Designing a minibinder for a bacterial DUF2007 protein

How does a small helical protein hold on to a surface that is greasy in the middle and acidic at the edges? That is the problem posed by our target, a bacterial DUF2007 domain-containing protein. Its site combines leucine, valine and phenylalanine side chains with nearby carboxylates and the backbone of a C-terminal tail.

Here is the target: MPFCPQCRYEYQAGLRRCPDCDIELVDELSPEAQLPPSGPLVTVYIAQDMLEANVVKTFLEEAQIEAFIGYDMGSAYPIGPVEVRVAETHAEEARELIAGFLQAEP

And here is the 68-residue starting binder: DWEFDFFFFMNFEEFMDRIHWLFERAERFAERKEKKTSDPKRLEIARRIAEAIRRFLREAFEEFMRRR

Predicted starting complex, target first:
Amino acid sequence: MPFCPQCRYEYQAGLRRCPDCDIELVDELSPEAQLPPSGPLVTVYIAQDMLEANVVKTFLEEAQIEAFIGYDMGSAYPIGPVEVRVAETHAEEARELIAGFLQAEP
Amino acid sequence: DWEFDFFFFMNFEEFMDRIHWLFERAERFAERKEKKTSDPKRLEIARRIAEAIRRFLREAFEEFMRRR
């Protein structure tokens, strides 16, 4: 029975694509695909350093948007631009909030 | 704490410039909300945000100085 990896519904045999998401159905869901409650992460800000990245992350989290510093959490060498990522569903809101926060007074 | 380890790649002047700039962003944010927001609940949220950022920046400053 095919599953949609995005909406995680099971569909009738013979269907090739999810009628709601228009993506290819799979024969079984990946165990890891079952637990991204926030959905895929996207980059919403590129900081100059880890100091700025952490400030932006703190800001977003206090605004109730979970954020991740996405240079690769296993990397011990975060020199250069550092990405701040949020769930795609929060991306537009996060970008607007960050712009307003970091902007100099009008 | 290893999340502060990247500070070893910044000299003192660069670090202080970044701290100052970020601290000022938090101060400006709080000032804007003080002037534009009359809702006490939203104002408290804005104050909590600025305080959290200032606390992080203070901790980062202390750690940088400890490692110099």

Every structure and every effect on binding here is computed rather than measured.

In the starting model, the binder's first helix lays phenylalanines against target Met50, Leu51 and the loop around Tyr77. Its second and third helices cover target Leu51, Val55, Phe59 and Phe101, while arginines reach the acids and the tail. Each step changes the best binder so far, which we call the reference, and is compared with it.

We begin with Phe29Arg/Ala60Gln, and the short version is that predicted binding is far worse. In the reference, binder Phe29 rests against target Phe59 and Phe101, and binder Ala60 grazes target Leu51. The variant finds no reliable placement. A charge between two aromatic rings is a plausible cause, but we cannot separate the two changes.

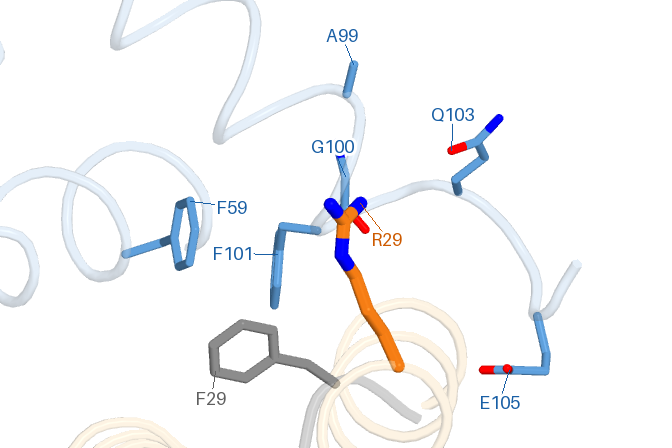
Phe29Arg overlaid on the reference pose near target Phe59 and Phe101, with the old side chain gray, the new one orange and target residues blue. The close-ups each come from a single predicted structure, whose polar contacts are dashed; the text counts only contacts that most of the models share.

Note that Leu57Phe greatly weakens predicted affinity. This leucine, on the binder's third helix, sits against target Leu51 and Val55, and with phenylalanine there is no trustworthy pose. Both side chains are hydrophobic, so size or shape is the likely trouble.

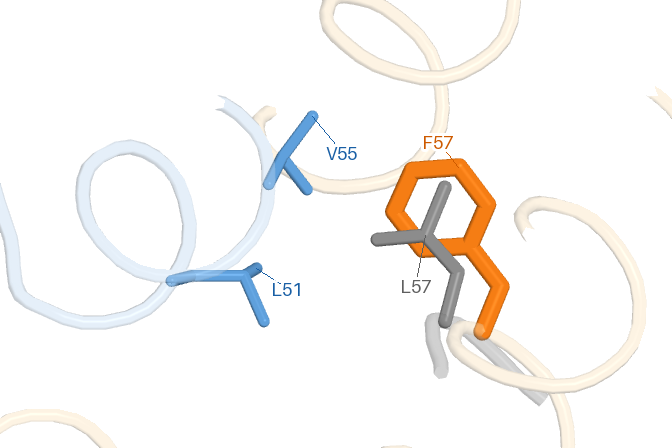
Leu57Phe overlaid on the reference pose, beside target Leu51 and Val55.

Introducing Arg18Met/Arg25Tyr is expected to lower binding sharply. On the binder's second helix, Arg18 forms salt bridges with target Asp49 and Glu52, while Arg25 touches target Leu102 and hydrogen-bonds to the tail's backbone at Gln103. The variant cannot be placed with confidence, perhaps because it gives up two positive charges facing an acidic target.

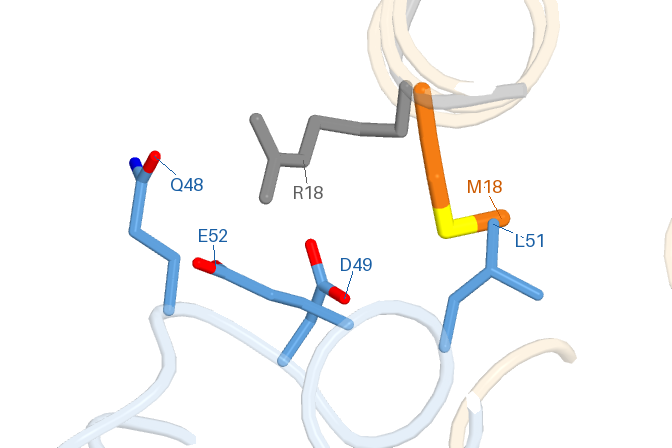
Arg18Met overlaid on the reference pose, near target Asp49 and Glu52.

The variant Phe6Tyr/Arg18Tyr/Leu22Tyr, modelled against the target, shows a large loss in affinity. Binder Phe6 had lain against target Met50 and Pro78, and binder Leu22 against target Leu51, Glu52 and Val55. No convincing complex emerges. Lost salt bridges and crowding around position 22 are both reasonable suspects.

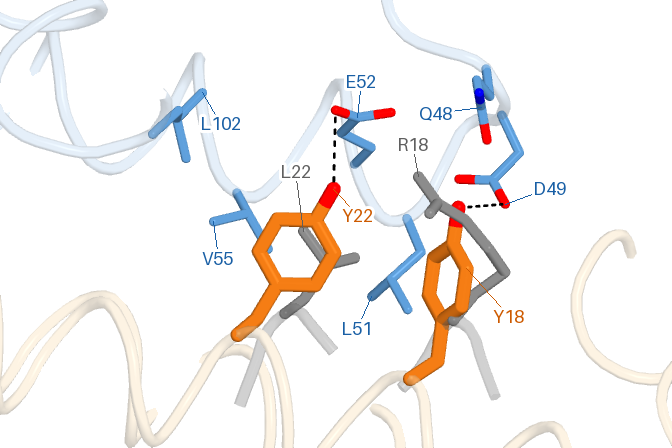
Arg18Tyr and Leu22Tyr with target Asp49, Leu51, Glu52 and Val55.

A check on Phe29Met flags predicted affinity as down. Methionine still reaches target Phe59 and Phe101, but binder Ile53 loses touch with target Thr58 and Phe101, although some contacts appear elsewhere. A flat ring probably fills this aromatic patch better than a flexible chain does.

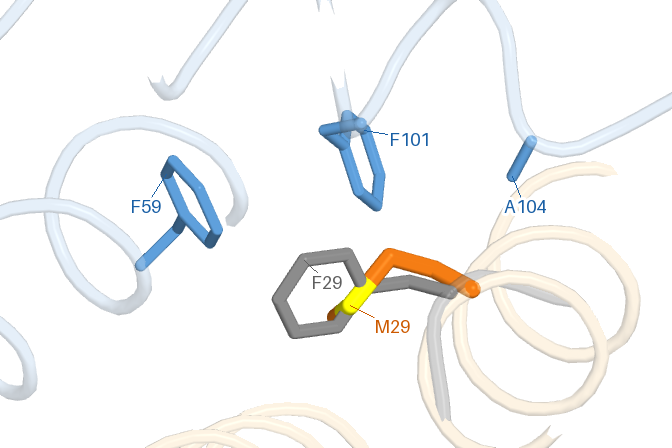
Phe29Met beside target Phe59 and Phe101, with the old binder overlaid on the new pose.

For Arg28Asn, the short version is better predicted binding. The arginine, on the binder's second helix, only brushed target Glu105, and the asparagine makes no lasting contact in this model. The contacts do not explain the gain. We carry Asn28 forward in the new reference.

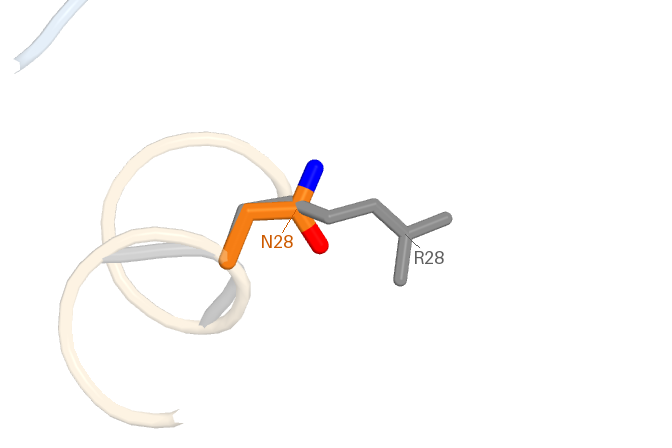
Arg28Asn, with the old binder overlaid on the new pose and no target residue close enough to draw.

Arg42Val/Ala60Tyr, we note, weakens computed affinity severely. On the binder's third helix, valine gives up the arginine's contact with target Asp20. The tyrosine now presses on target Leu51, which binder Phe15 no longer reaches. The larger ring may be displacing a useful neighbour, though either change could be responsible.

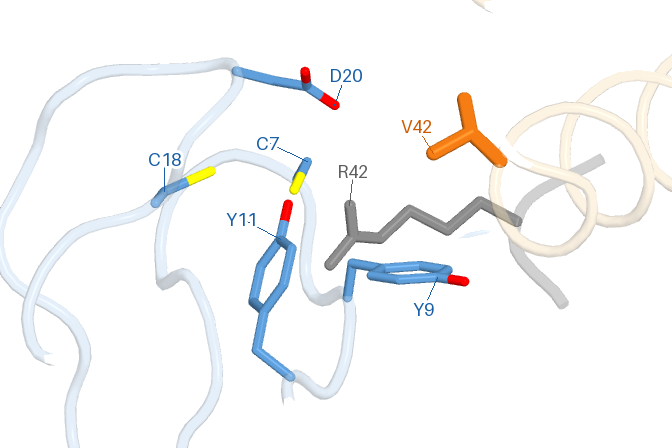
Arg42Val near target Cys7, Tyr9 and Asp20.

Introducing Lys41Arg is predicted to leave binding about intact. Neither side chain holds a steady contact with the target from this third-helix position, and the charge is preserved, so little effect makes sense. The reference keeps its lysine.

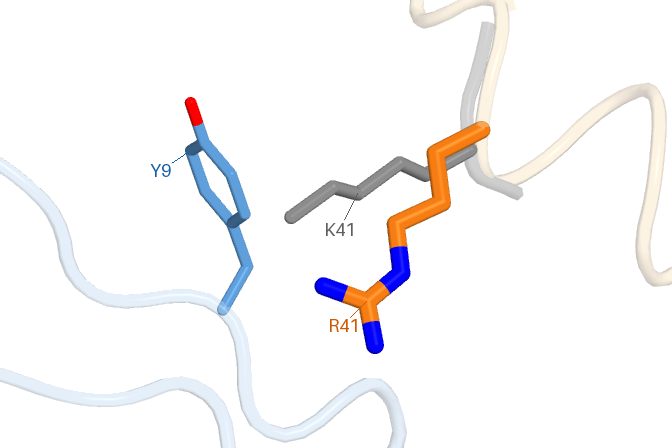
Lys41Arg with target Tyr9.

The Phe29Tyr variant, modelled against the target, shows essentially no change in affinity. Tyrosine meets target Phe59 and Phe101 just as phenylalanine does. Set beside the methionine result, this suggests that the ring matters and a hydroxyl is tolerated. The reference stays as it is.

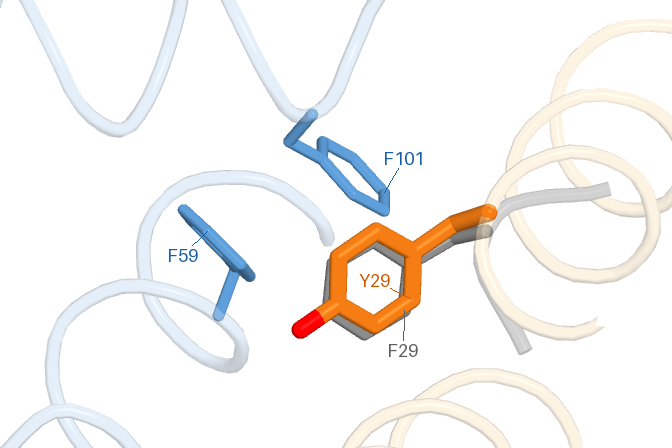
Phe29Tyr with target Phe59 and Phe101.

Checking Phe29Tyr/Ile53Val/Phe56Tyr, we find predicted affinity up. Binder Tyr29 keeps its aromatic partners. On the third helix, the smaller Val53 retains target Val55 and Phe101 and trades target Thr58 for Phe59. Binder Tyr56 keeps target Leu51, Asn54 and Val55, a partly polar setting that may suit a hydroxyl. Since Phe29Tyr alone was neutral, the gain probably needs at least one of the other changes, but we cannot say which. All three enter the reference.

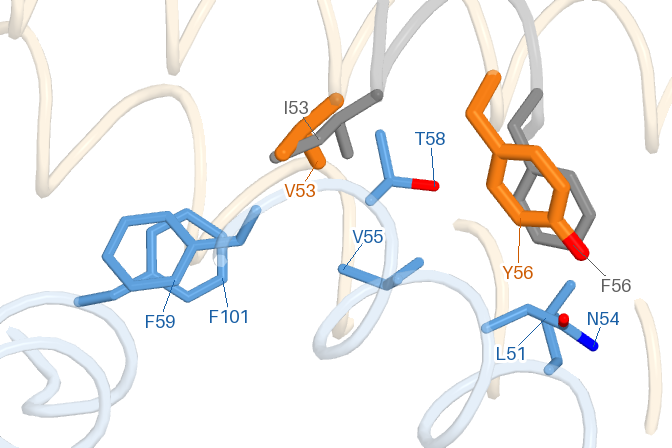
Ile53Val and Phe56Tyr with target Leu51, Asn54, Val55, Phe59 and Phe101.

In short, Arg18Met/Arg25Phe is expected to bind far worse. The binder's Arg18 had paired with target Asp49 and Glu52, and its Arg25 lay along target Leu102 and Ala104. With both made hydrophobic, the model settles on no dependable pose, again suggesting that at least one of these arginines is needed.

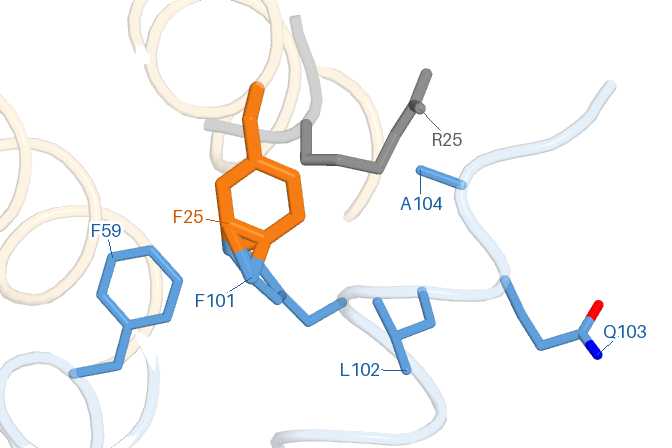
Arg25Phe near target Phe101, Leu102 and Ala104.

Note that Arg25Lys weakens predicted affinity. Lysine stays on target Leu102 and hydrogen-bonds to its backbone, but loses the arginine's contact with target Ala104. The charge is the same, so arginine's longer reach or flat guanidinium group may be what suits the tail.

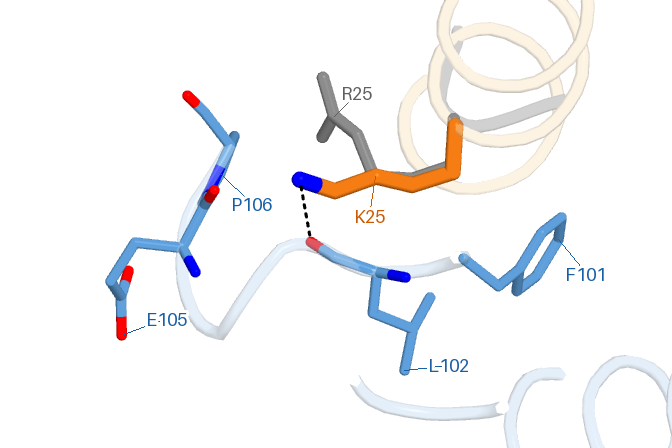
Arg25Lys near target Phe101 and Leu102, with the old binder overlaid on the new pose.

Introducing Arg18Glu/Ala26Arg lowers computed binding by a large margin. The binder adopts a different pose, in which Glu18 has no salt bridges and only skims target Leu51. Binder position 26, formerly against target Phe101, now hydrogen-bonds to target Tyr45 and the Ile46 backbone and pairs with target Glu52. Repulsion between acids and a bulky charge in alanine's place could each drive the move. New polar contacts alone are no sign of a better design.

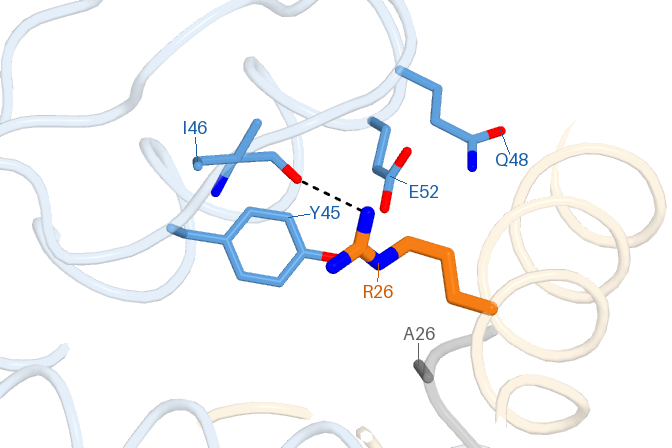
Ala26Arg with target Tyr45, Ile46 and Glu52, with the old binder overlaid on the new pose.

Modelled against the target, Arg25Lys/Ala30Val/Arg32Ala brings no real change in affinity. Binder Lys25 again bonds to the backbone of target Leu102, and position 30 makes no stable contact either way. Alanine at 32 gives up hydrogen bonds to the target backbone at Gly100 and Gln103, while binder Lys35 gains one at target Pro106. That may compensate, although it is unclear why lysine at 25 costs something alone and apparently nothing here. None of these changes is kept.

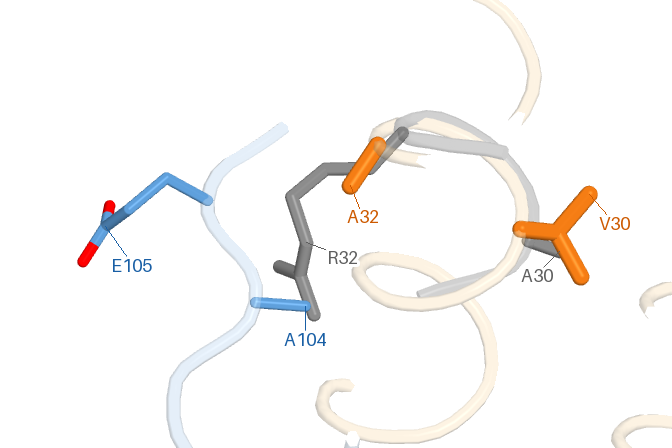
Arg32Ala and Ala30Val with target Ala104 and Glu105, with the old binder overlaid on the new pose.

The check on Arg18Thr/Leu22Phe has predicted affinity going down. Threonine touches target Leu51 but cannot replace the salt bridges. The ring at 22 keeps target Glu52 and Val55 and swaps Leu51 for Leu102, while binder Tyr29 loses target Phe59. The rearranged hydrophobic packing apparently does not repay what is lost.

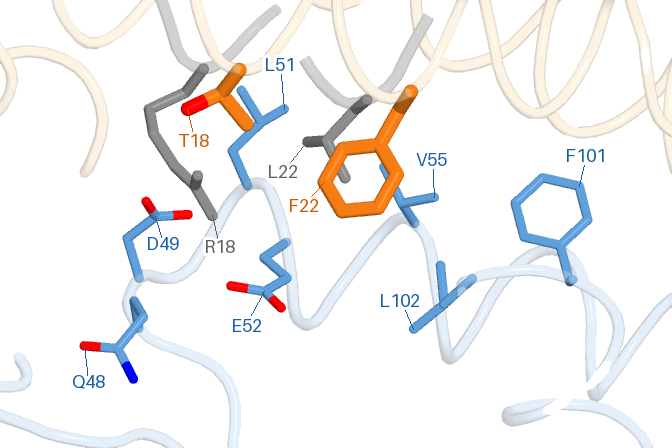
Leu22Phe and Arg18Thr among target Asp49, Leu51, Glu52, Val55 and Leu102.

The short version for Phe15Tyr is far worse predicted binding. Both rings contact target Leu51 from the binder's second helix. Elsewhere, the binder's Arg18 and Arg25 gain hydrogen bonds and its Arg32 loses one, which hardly explains so large a drop. One possibility is that the hydroxyl is buried without a partner.

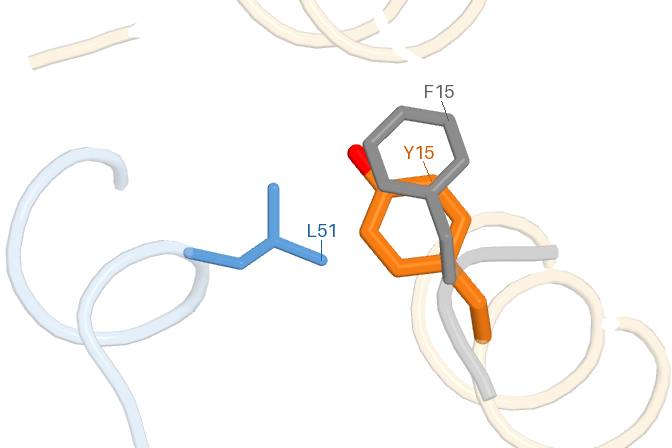
Phe15Tyr beside target Leu51.

Note that Ile49Gln/Arg68Gln improves predicted affinity. The third-helix isoleucine lay against target Phe59, Glu62 and Ala63. Glutamine lets go of that alanine, keeps the other partners and adds a hydrogen bond to the backbone of target Phe59. Position 68, at the binder's end, has no persistent contact before or after. The new hydrogen bond is thus the likelier explanation, though neither change is tested alone. Both join the reference.

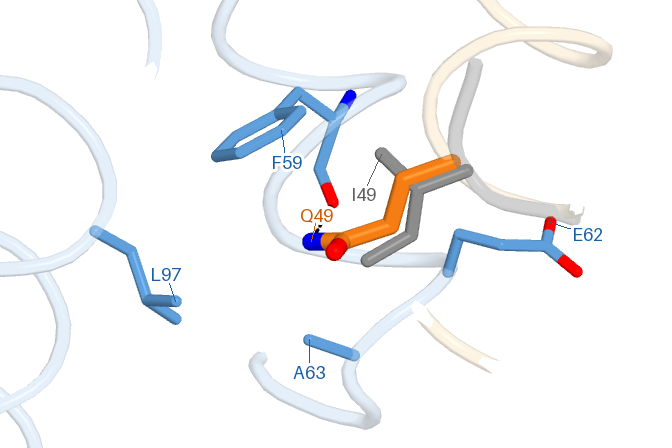
Ile49Gln with target Phe59, Glu62 and Ala63, with the old binder overlaid on the new pose.

Introducing Phe9Tyr/Ala26Ile is expected to leave binding much as it is. On the binder's first helix, tyrosine keeps target Tyr77 but loses Pro78. Isoleucine at 26 settles against target Phe101, which the alanine only grazed, while binder Val53 loses that same ring. The gains and losses may simply cancel, and neither change is kept.

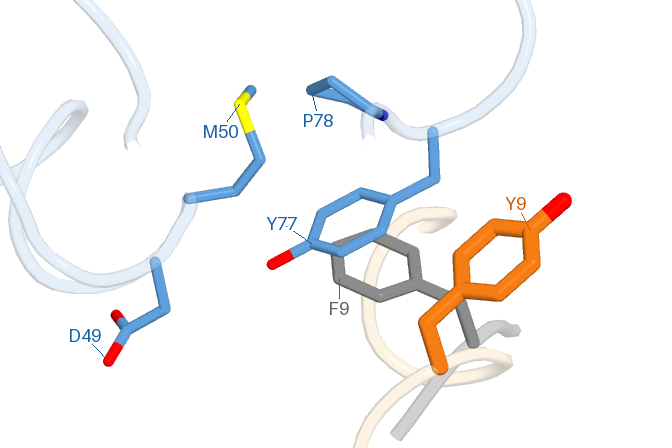
Phe9Tyr near target Met50, Tyr77 and Pro78.

The best design overall therefore carries Arg28Asn/Phe29Tyr/Ile49Gln/Ile53Val/Phe56Tyr/Arg68Gln. It is predicted to bind far better than the start, and its interface is modelled with confidence.

Here is its sequence: DWEFDFFFFMNFEEFMDRIHWLFERAENYAERKEKKTSDPKRLEIARRQAEAVRRYLREAFEEFMRRQ

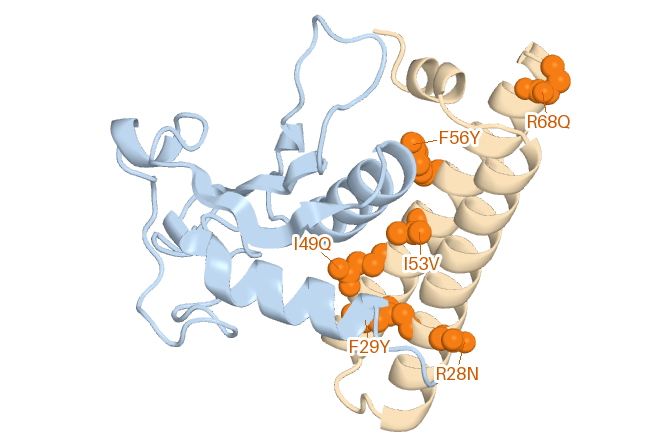
The whole final complex, with the target pale blue, the binder pale orange and the side chains that differ from the start as orange spheres.

So what does this target want? At the centre, the predictions favor a closely fitted hydrophobic cover for target Leu51 and Val55, supplied by binder Phe6, Phe15, Ile19, Leu22, Tyr56 and Leu57. Against target Phe59 and Phe101, they favor an aromatic ring at binder position 29, with a small branched residue at 53.

Around the edge, they favor polar partners. Binder Arg18 pairs with target Asp49 and Glu52, and every variant replacing it fares worse, although it is never changed alone. Binder Arg48 pairs with target Glu62, and binder Gln49 both packs and bonds to the target backbone. In the final model, the binder's Arg25, Asn28 and Arg32 hold the backbone of the target's tail.

The predictions argue against a hydroxyl on the binder's Phe15, a ring at 57, methionine at 29 and a lone switch to lysine at 25. Less certainly, because those changes came with others, they argue against enlarging Leu22 or Ala60. They favor keeping the greasy centre snug and meeting the acids and exposed backbone around it with arginines and amides.